Interface edits to an antibody Fv directed at a HicA family toxin

The target is a betaproteobacterial HicA family toxin from a type II toxin-antitoxin system, and the binder is an antibody Fv. All structures and effects on binding described here come from prediction, and none from laboratory measurement.

Target sequence: MSRSSATFCMDKTINQLIMKMVRMGWTVKRGRHAKLYHPSGRAFVTFSMTPSDHRCLMNIQRDIKRLQARLDAALENMAGEL

Starting design: VH: DVKLVESGGGLVKLGGSLKLSCAASGFTFSSYIMSWVRQTPEKRLELVAVITQFGAATYYPDTVKGRFTISRDNAQNTLYLQMSSLKSEDTALYYCARYKGRFDESFAYWGQGTTLTVSS VL: DVVMTQTPLSLPVSLGDQASISCRSSQSLLYYDGSSLLHWYLQKPGQSPKLLIYKASNRASGVPDRFSGSGSGTDFTLKISRVEAEDLGVYFCSQSNPFLATFGGGTKLEIK

Computed backbone of the complex, before any changes:
């Protein structure tokens, strides 16, 4: 299996965002809808592989930030309990 | 306060092995990608390893790939670098480093470093 | 690999002088959001590197406003408007686009 540069989204700028998130520890699972999973694997953000509206970038960015903040708080609480 | 403290450096023969540790505190360790950066005697800075938050992915430059292994223990807040097949060019001060934020890839936090010397 | 080239290698100054350090990358560091993923670090004698400027022009927390970064794409400049004794040391530029970070060779800022 050759490793090629990944293309996750037809929109060039969204693809650059997804590629950055992957190198920052997020993972992509493809299916009916593409899913970008938080590094913990506990939750994900969906995105379109073929978006019709470039404004989707802002929504994806917002969703990523919200998910990160929520899961960070949860992980911090678990660490404190031990 | 973010604190990173490296240890385990020393003098090792060519072809030898050594494991470095970095104790982390002052932040939620499992939420951050961690890196090892080394500084050669010529003062050049080189990234040598990166590990994702839970170890799902690791990255190495070609200069160390296959010889170095980065790992982490999130329960102990400790980052490791296992080095093997050591060469003279691996002589350096090794830093544990963390990014500025979860989305920023600038190195905002550095330890004091631990020295590896590889003797011929 | 993205090669980072710094000039000069050594920059002798008098206190109070303006200093200017150049960094050039072998490929564009421009990101889709218009930022350039170029960072500056200062390493004072006997200390670890310290983040000075991130994304070409943003000062890190606690960095005096006499430090300014500029440039986009492949050519970047760090300026110090009035050099103070605490500014002496080695300055490194670094890129974080797209894969493994690479560093420039450093510029030593020292007293004439």
């Amino acid at each position: 299996m050759s490793r090629s540069s990944a293309t996750f989204c037809m929109d060039k700028t969204i693809n650059q965002l997804i590629m950055k998130m992957v190198r920052m520890g997020w993972t992509v699972k493809r299916g009916r809808h593409a899913k970008l999973y938080h590094p913990s694997g506990r939750a994900f953000v969906t995105f379109s592989m073929t978006p019709s509206d470039h404004r989707c970038l802002m929504n994806i960015q917002r969703d990523i930030k919200r998910l990160q903040a929520r899961l960070d708080a949860a992980l911090e609480n678990m660490a404190g309990e031990l | 306060d973010v604190k990173l403290v490296e240890s385990g450096g020393g003098l090792v023969k060519l072809g030898g092995s050594l494991k470095l540790s970095c104790a982390a505190s002052g932040f939620t360790f499992s939420s951050y990608i961690m890196s090892w950066v080394r500084q050669t005697p010529e003062k050049r800075l080189e990234l040598v390893a990166v590990i994702t938050q839970f170890g799902a992915a690791t990255y190495y430059p070609d200069t160390v790939k296959g010889r170095f292994t980065i790992s982490r223990d999130n329960a102990q807040n400790t980052l490791y670098l296992q080095m093997s097949s050591l060469k003279s060019e691996d002589t350096a001060l090794y830093y544990c480093a963390r990014y500025k934020g979860r989305f920023d890839e600038s190195f905002a936090y550095w330890g004091q470093g631990t020295t590896l010397t590889v003797s011929s | 690999d993205v090669v980072m080239t710094q000039t000069p290698l050594s920059l002798p100054v008098s206190l109070g002088d303006q200093a200017s350090i150049s960094c050039r990358s072998s490929q564009s560091l421009l990101y889709y959001d218009g930022s350039s993923l170029l960072h500056w670090y200062l390493q004072k004698p006997g200390q670890s590197p310290k983040l000075l400027i991130y994304k070409a022009s943003n000062r890190a927390s606690g960095v005096p406003d006499r430090f300014s970064g500029s440039g986009s794409g492949t050519d970047f400049t760090l300026k110090i408007s009035r050099v103070e004794a605490e500014d002496l040391g080695v300055y490194f530029c670094s890129q974080s686009n797209p894969f493994l970070a690479t560093f420039g060779g450093g510029t030593k800022l020292e007293i004439k």

The site centres on the target helix bearing Gln16, Lys20, Arg23 and Met24. It extends to Gly25, the loop at Pro39 and Ser40, and a helical surface including Gln61, Gln68 and Asp72. Binder residues are marked VH or VL and numbered sequentially along each chain; unmarked residues are the target's. Each variant is compared with the parent, the best design up to that point.

1. VL p.Pro98Val is predicted to enhance affinity. The proline in CDR-L3 only grazes Arg23, and valine makes no steady contact, while VH Phe103 loses its packing on Lys65. The contacts do not explain the gain, though removing proline may let the loop settle more favourably. This variant becomes the parent.

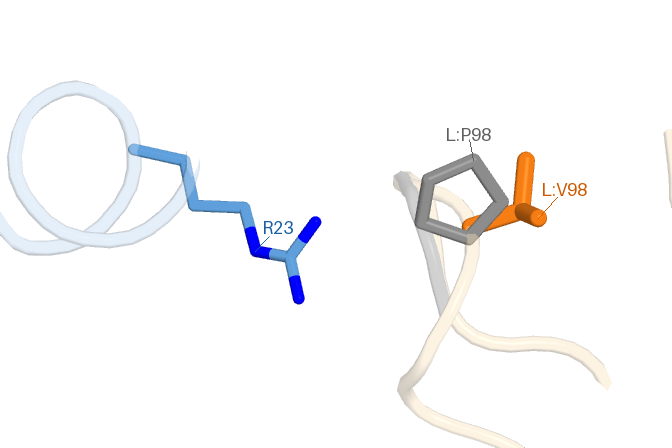
VL p.Pro98Val beside Arg23, with the old side chain in gray, the new one in orange and the target in blue. These views use one predicted model apiece and draw its polar contacts as dashes; the discussion ignores those that don't recur across predictions.

2. With VH p.Thr52Asn, p.Gln53Asp and p.Phe103Thr, the predicted grip is far looser, and the complex cannot be modelled confidently. In the parent's CDR-H2, VH Thr52 rests on Gly25 and VH Gln53 hydrogen-bonds to the Met24 backbone. In CDR-H3, VH Phe103 lies against Met21, Ile64 and Gln68. Shortening the glutamine or removing the ring could each be costly, but the effects cannot be separated.

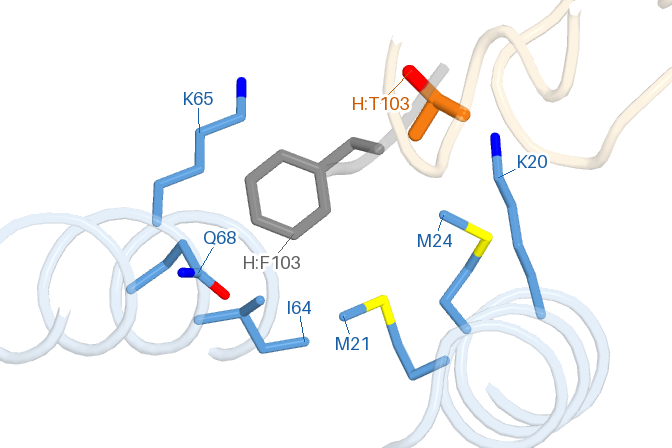
VH p.Phe103Thr, laid onto the parent's pose, near Lys20, Met21, Ile64 and Gln68.

3. VH p.Arg102Phe with VL p.Tyr31Asp and p.Phe99Val greatly weakens predicted binding. VH Phe102 gives up the arginine's salt bridge with Asp72 and packs on Met21, Met24, Trp26 and Gln68. VL Asp31 turns packing on Lys20 into a salt bridge, while VL Val99 nearly loses touch with Arg23. Hydrogen bonds from VH Gln53 to Met24 and VH Phe103 to Lys20 also disappear. The new contacts, including others gained elsewhere, apparently fail to repay these losses.

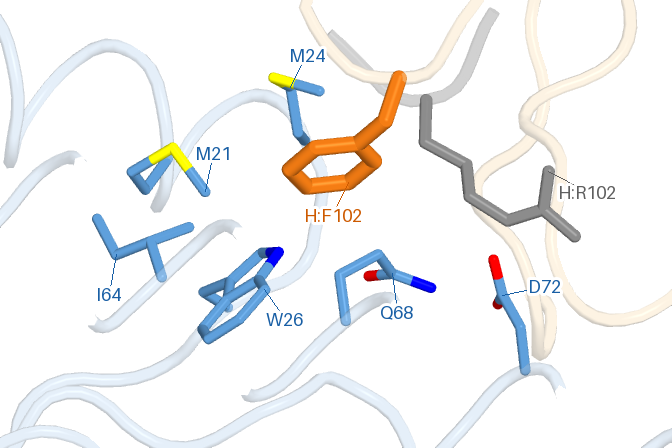
VH p.Arg102Phe among Met21, Met24, Trp26, Gln68 and Asp72.

4. Comparing VH p.Gln53Met plus VL p.Tyr31Asp and p.Tyr32Phe with the parent, prediction strongly favours the parent and finds no reliable placement for the variant. Methionine cannot reproduce the hydrogen bond of VH Gln53. VL Tyr32 in CDR-L1 covers Thr13, Gln16, Leu17 and Leu57 and hydrogen-bonds to Gln61, presumably through the hydroxyl that phenylalanine lacks. Either polar loss might contribute, as might replacing the ring that VL Tyr31 lays on Lys20.

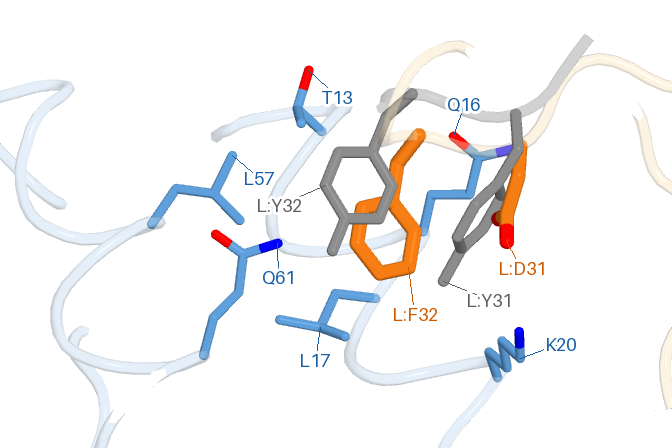
VL p.Tyr32Phe and p.Tyr31Asp, overlaid on the parent's pose, near Gln16, Leu17, Lys20 and Gln61.

5. The combination of VH p.Ile33Trp, p.Gln53Ile and p.Tyr59Val is predicted to reduce affinity sharply, with the binding arrangement left uncertain. VH Ile33 in CDR-H1 sits on Met24, where tryptophan may be too bulky. Isoleucine removes the amide of VH Gln53, and valine replaces a tyrosine that merely brushes Val22 and Arg23. No single cause is isolated.

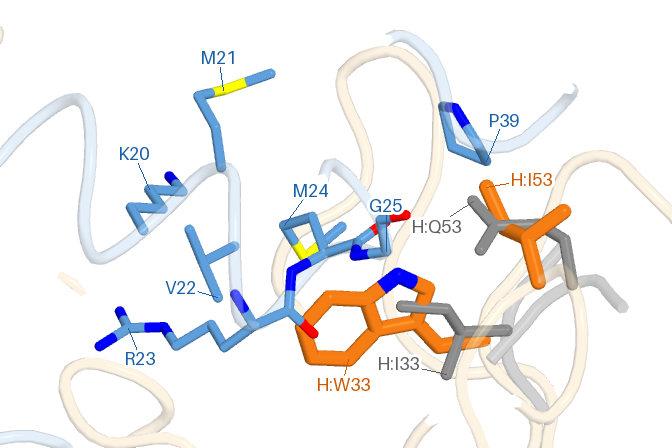
VH p.Gln53Ile and p.Ile33Trp, superimposed on the parent's pose, around Met24, Gly25 and Pro39.

6. The VH p.Glu105Tyr variant is expected to hold the target far more loosely, and yields no trustworthy complex. The CDR-H3 glutamate forms a salt bridge with Arg23 and packs on Met24. As the only edit, the tyrosine accounts for the loss, probably by putting a large neutral ring where the basic helix favours an acid.

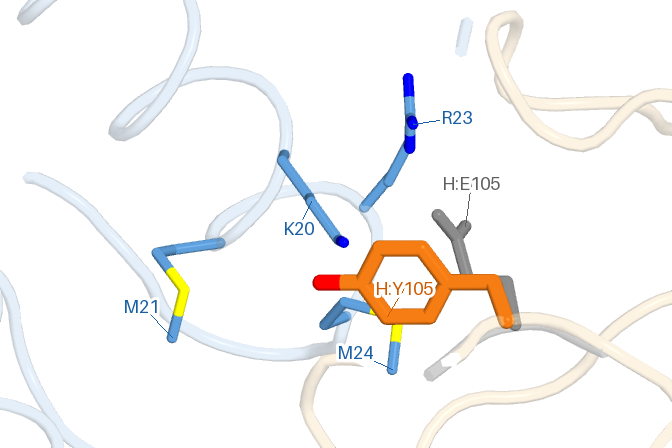
VH p.Glu105Tyr, placed on the parent's pose, beside Lys20, Arg23 and Met24.

7. VH p.Thr28Glu leaves predicted binding about as it is. The CDR-H1 threonine makes only glancing contact with Glu76, and glutamate makes none that persists. At this edge the added acid can presumably stay clear of the like charge. The edit is not retained.

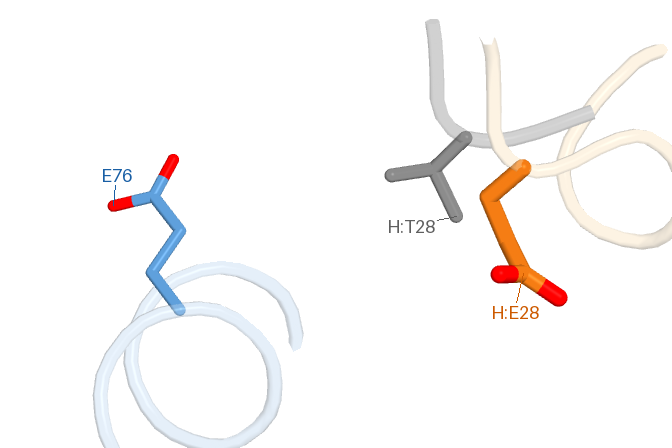
VH p.Thr28Glu near Glu76.

8. Between the parent and a variant with VH p.Ile33Pro, VH p.Glu105Asp and VL p.Leu30Pro, the predicted advantage lies heavily with the parent; the variant's position is unresolved. VH Ile33 and VH Glu105 both pack on Met24, whereas VL Leu30 has no steady contact. Aspartate preserves the charge facing Arg23, so the prolines, which restrict the backbone and remove its amide hydrogen, are plausible but unproven causes.

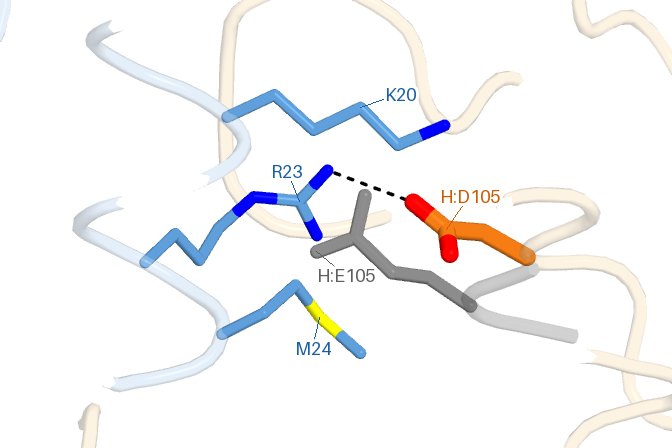
VH p.Glu105Asp with Lys20, Arg23 and Met24.

9. VH p.Arg102Leu is predicted to be strongly affinity-reducing, and no dependable pose emerges. The arginine packs on Gln68 and pairs with Asp72, whereas leucine is shorter and uncharged. Together with the earlier phenylalanine, this single edit suggests that hydrophobic bulk cannot replace a long cation here.

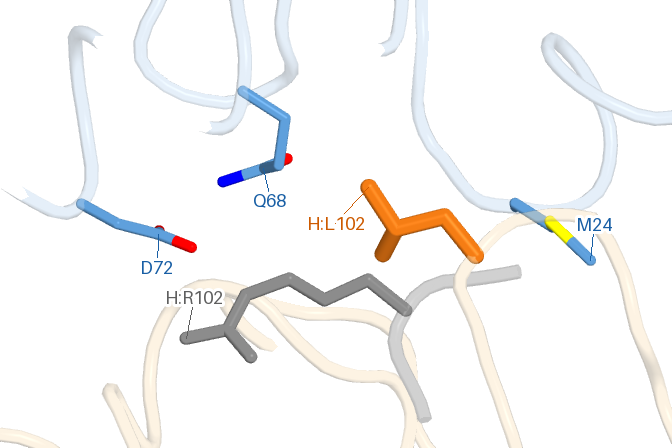
VH p.Arg102Leu near Met24, Gln68 and Asp72.

10. With VH p.Phe103Leu and VL p.Asn97Arg and p.Phe99Leu, the modelled hold is much looser and the docking uncertain. The parent's phenylalanines pack on the target, VH Phe103 around Met21 and VL Phe99 on Arg23, while VL Asn97 makes a backbone hydrogen bond to Arg23. A new positive charge so close to Arg23 may be repelled, and reduced packing could add to the cost.

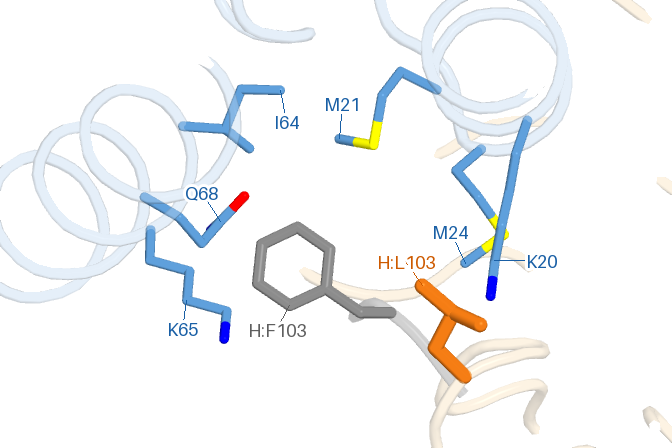
VH p.Phe103Leu, laid onto the parent's pose, facing Lys20, Met21, Ile64 and Gln68.

11. VH p.Ile33Val, p.Gly101Ser and p.Glu105Asn together weaken predicted binding greatly. VH Val33 still packs on Met24, and VH Ser101 grazes it as glycine does. VH Asn105 keeps its Met24 contact but loses the Arg23 salt bridge. The pose shifts, and VL Leu30 gains a backbone hydrogen bond to Gln16. The lost charge is the likeliest cause, consistent with the tyrosine result.

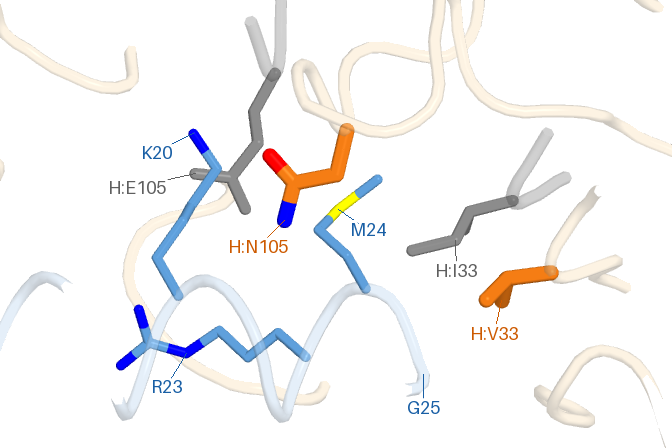
VH p.Glu105Asn and p.Ile33Val around Arg23 and Met24.

12. Weighing VH p.Phe54Ile with VL p.Tyr31Asp and p.Phe99Ile against the parent, prediction favours the variant. VH Ile54 in CDR-H2 keeps Ser40 and trades Pro39 for Met78. VL Asp31 forms salt bridges with Lys20 and Arg23, and VL Ile99 maintains packing on Arg23. The pose shifts: VH Thr28 packs on Glu76 and VH Ser30 hydrogen-bonds to the Leu75 backbone, while CDR-H3 loses some contact with Lys20, Met24 and Gln68. Better charge pairing may help, although VL Asp31 also occurs in two poorer variants and cannot be credited alone. All three edits pass into the new parent.

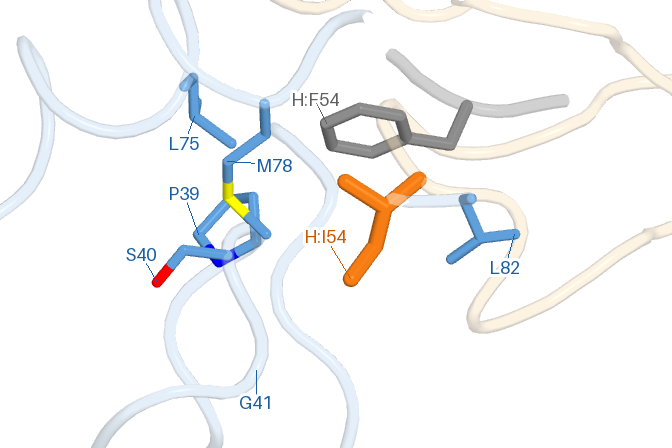
VH p.Phe54Ile beside Pro39, Ser40 and Met78.

13. VH p.Ser30Thr, p.Gln53Arg and p.Arg102Ile are predicted to lower affinity severely, and the model cannot settle on a complex. In this parent, VH Ser30 bonds to Leu75, VH Gln53 bonds to Met24 while packing on Pro39 and Leu75, and VH Arg102 pairs with Glu76. Threonine retains a hydroxyl, so suspicion falls more on crowding by VH Arg53 and on another hydrophobic replacement of VH Arg102.

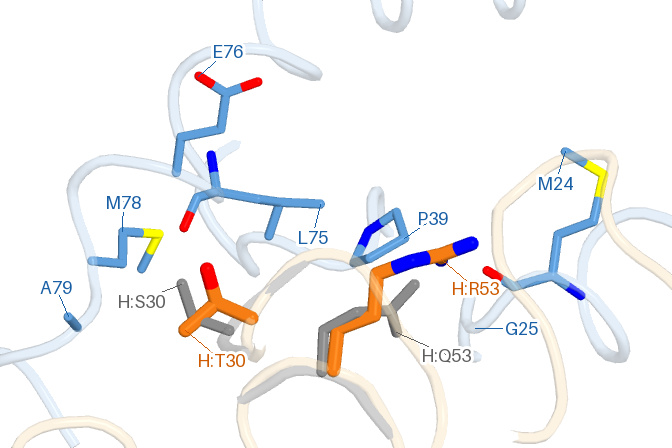
VH p.Gln53Arg and p.Ser30Thr, overlaid on the parent's pose, near Met24, Pro39 and Leu75.

14. The predicted grip of the VH p.Ser31Lys variant is about the same as the parent's. Where the CDR-H1 serine skims Leu75 and Glu76, lysine packs on both and forms a salt bridge with Glu76. VH Arg102 loses its own bridge to that glutamate, so one ion pair seems simply to replace another. The parent is kept.

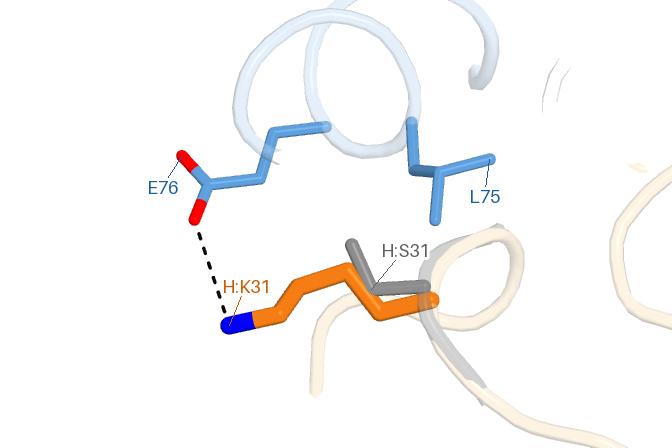
VH p.Ser31Lys against Leu75 and Glu76.

15. VH p.Ser31Asp with VL p.Asp31Leu and p.Val98Pro markedly weakens predicted binding and leaves the pose in doubt. The first edit brings an acid near Glu76, the second removes the charge pairing with Lys20 and Arg23, and the third restores proline where valine lightly touches Ser5 and Arg23. Each could be unfavourable, and their shares are unknown.

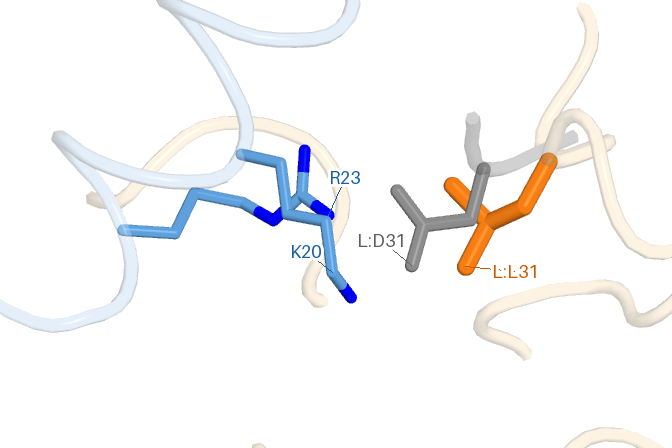
VL p.Asp31Leu, superimposed on the parent's pose, beside Lys20 and Arg23.

16. For VH p.Ile33Val, VH p.Glu105Asp and VL p.Leu37Asp against the parent, the predicted advantage goes to the variant. VH Val33 keeps Met24 but releases Gly25. VH Asp105 pairs with Lys20 as well as Arg23 and packs on Met24, while VL Asp37 in CDR-L1 converts a faint Arg23 contact into a salt bridge. VH Tyr99 gains a hydrogen bond to the Arg23 backbone, and VH Phe103 recovers its bond to Lys20, although VL Asp31 loses Lys20 and VL Tyr32 its Gln61 bond. The denser cluster of acids plausibly explains the gain. Both VH edits occur in earlier, poorer variants, so context evidently matters. All three edits are carried forward.

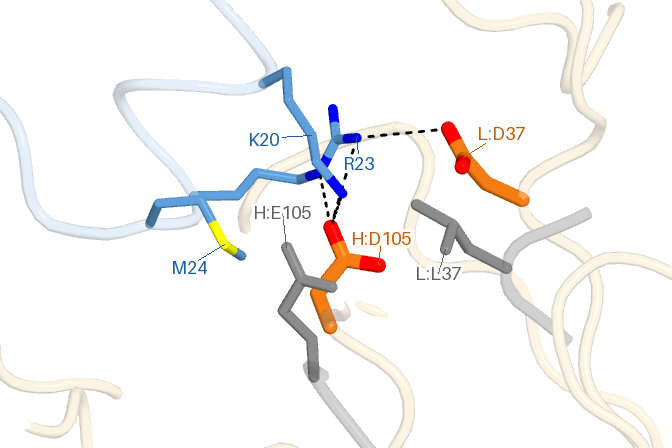
VH p.Glu105Asp and VL p.Leu37Asp around Lys20, Arg23 and Met24.

17. VH p.Ile54Leu, p.Phe103Leu and p.Asp105Glu are predicted to reduce affinity greatly. VH Leu54 adds Leu75 to its contacts with Ser40 and Met78, and VH Glu105 preserves both salt bridges. VH Leu103 keeps the backbone hydrogen bond to Lys20 but no longer packs on Gln68. The missing ring is a reasonable suspect, though such modest contact changes do not fully explain so large a loss.

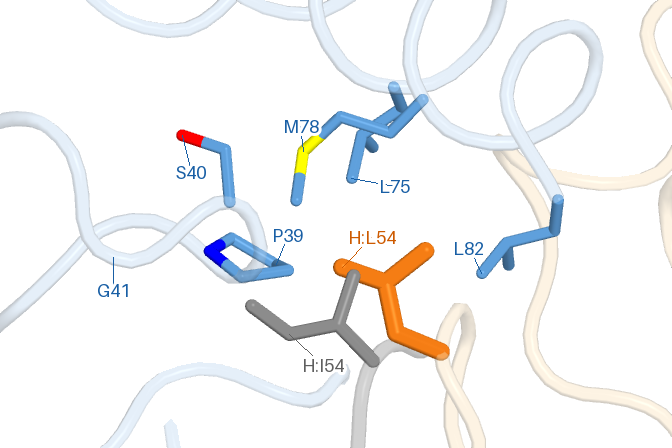
VH p.Ile54Leu near Ser40, Leu75 and Met78.

18. The VH p.Asp104Asn variant is expected to hold the target about as tightly as the parent. Both residues make only marginal contact with Lys20 and Met24, and VH Ser30 gains packing on Ala79. This CDR-H3 acid forms no salt bridge, which may be why its charge is dispensable. The edit is not adopted.

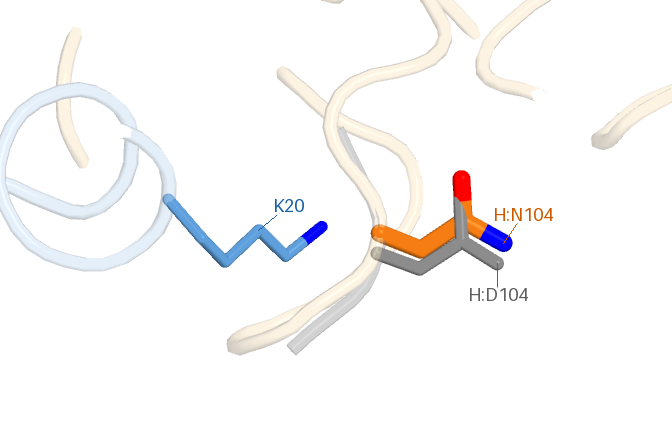
VH p.Asp104Asn near Lys20.

The best design is variant 16, which has a confidently modelled interface and is predicted to bind far better than the start. It carries VH p.Ile33Val, p.Phe54Ile and p.Glu105Asp, with VL p.Tyr31Asp, p.Leu37Asp, p.Pro98Val and p.Phe99Ile.

Final design: VH: DVKLVESGGGLVKLGGSLKLSCAASGFTFSSYVMSWVRQTPEKRLELVAVITQIGAATYYPDTVKGRFTISRDNAQNTLYLQMSSLKSEDTALYYCARYKGRFDDSFAYWGQGTTLTVSS VL: DVVMTQTPLSLPVSLGDQASISCRSSQSLLDYDGSSDLHWYLQKPGQSPKLLIYKASNRASGVPDRFSGSGSGTDFTLKISRVEAEDLGVYFCSQSNVILATFGGGTKLEIK

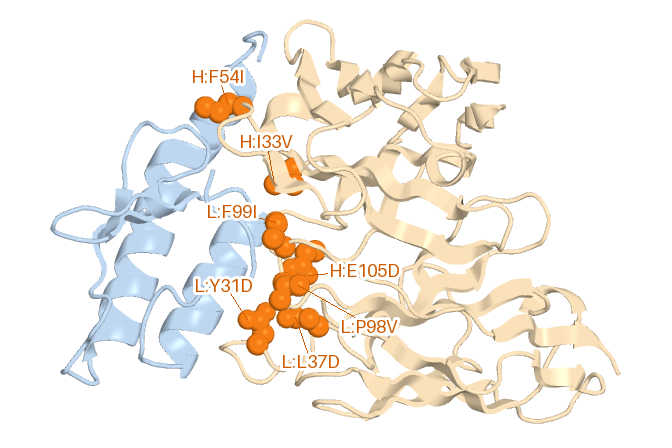
The whole final complex, with the target in pale blue, the binder in pale orange and side chains that differ from the start as orange spheres.

The predictions favour a binder that surrounds the target's basic helix with acids: VH Asp105 for Lys20 and Arg23, and VL Asp31 and VL Asp37 for Arg23. Backbone hydrogen bonds from VL Ser96 and VL Asn97 also hold Arg23, and VL Tyr32 covers Gln16, Leu17 and Lys20. Across the site, Asp72 and Glu76 call for a long cation, supplied by VH Arg102. Between these charged patches, the favoured designs place modest branched side chains at VH position 33 against Met24, VH position 54 against Met78 and VL position 99 against Arg23, with valine preferred to proline at VL position 98. They retain the amide of VH Gln53 and the ring of VH Phe103, although neither is tested alone.

The predictions argue most directly against uncharged replacements at VH positions 102 and 105. More tentatively, they disfavour tryptophan or proline at VH position 33, new prolines in CDR-L1 and added positive charge beside Arg23. Edits at the margins, or those that merely exchange one salt bridge for another, offer little predicted benefit.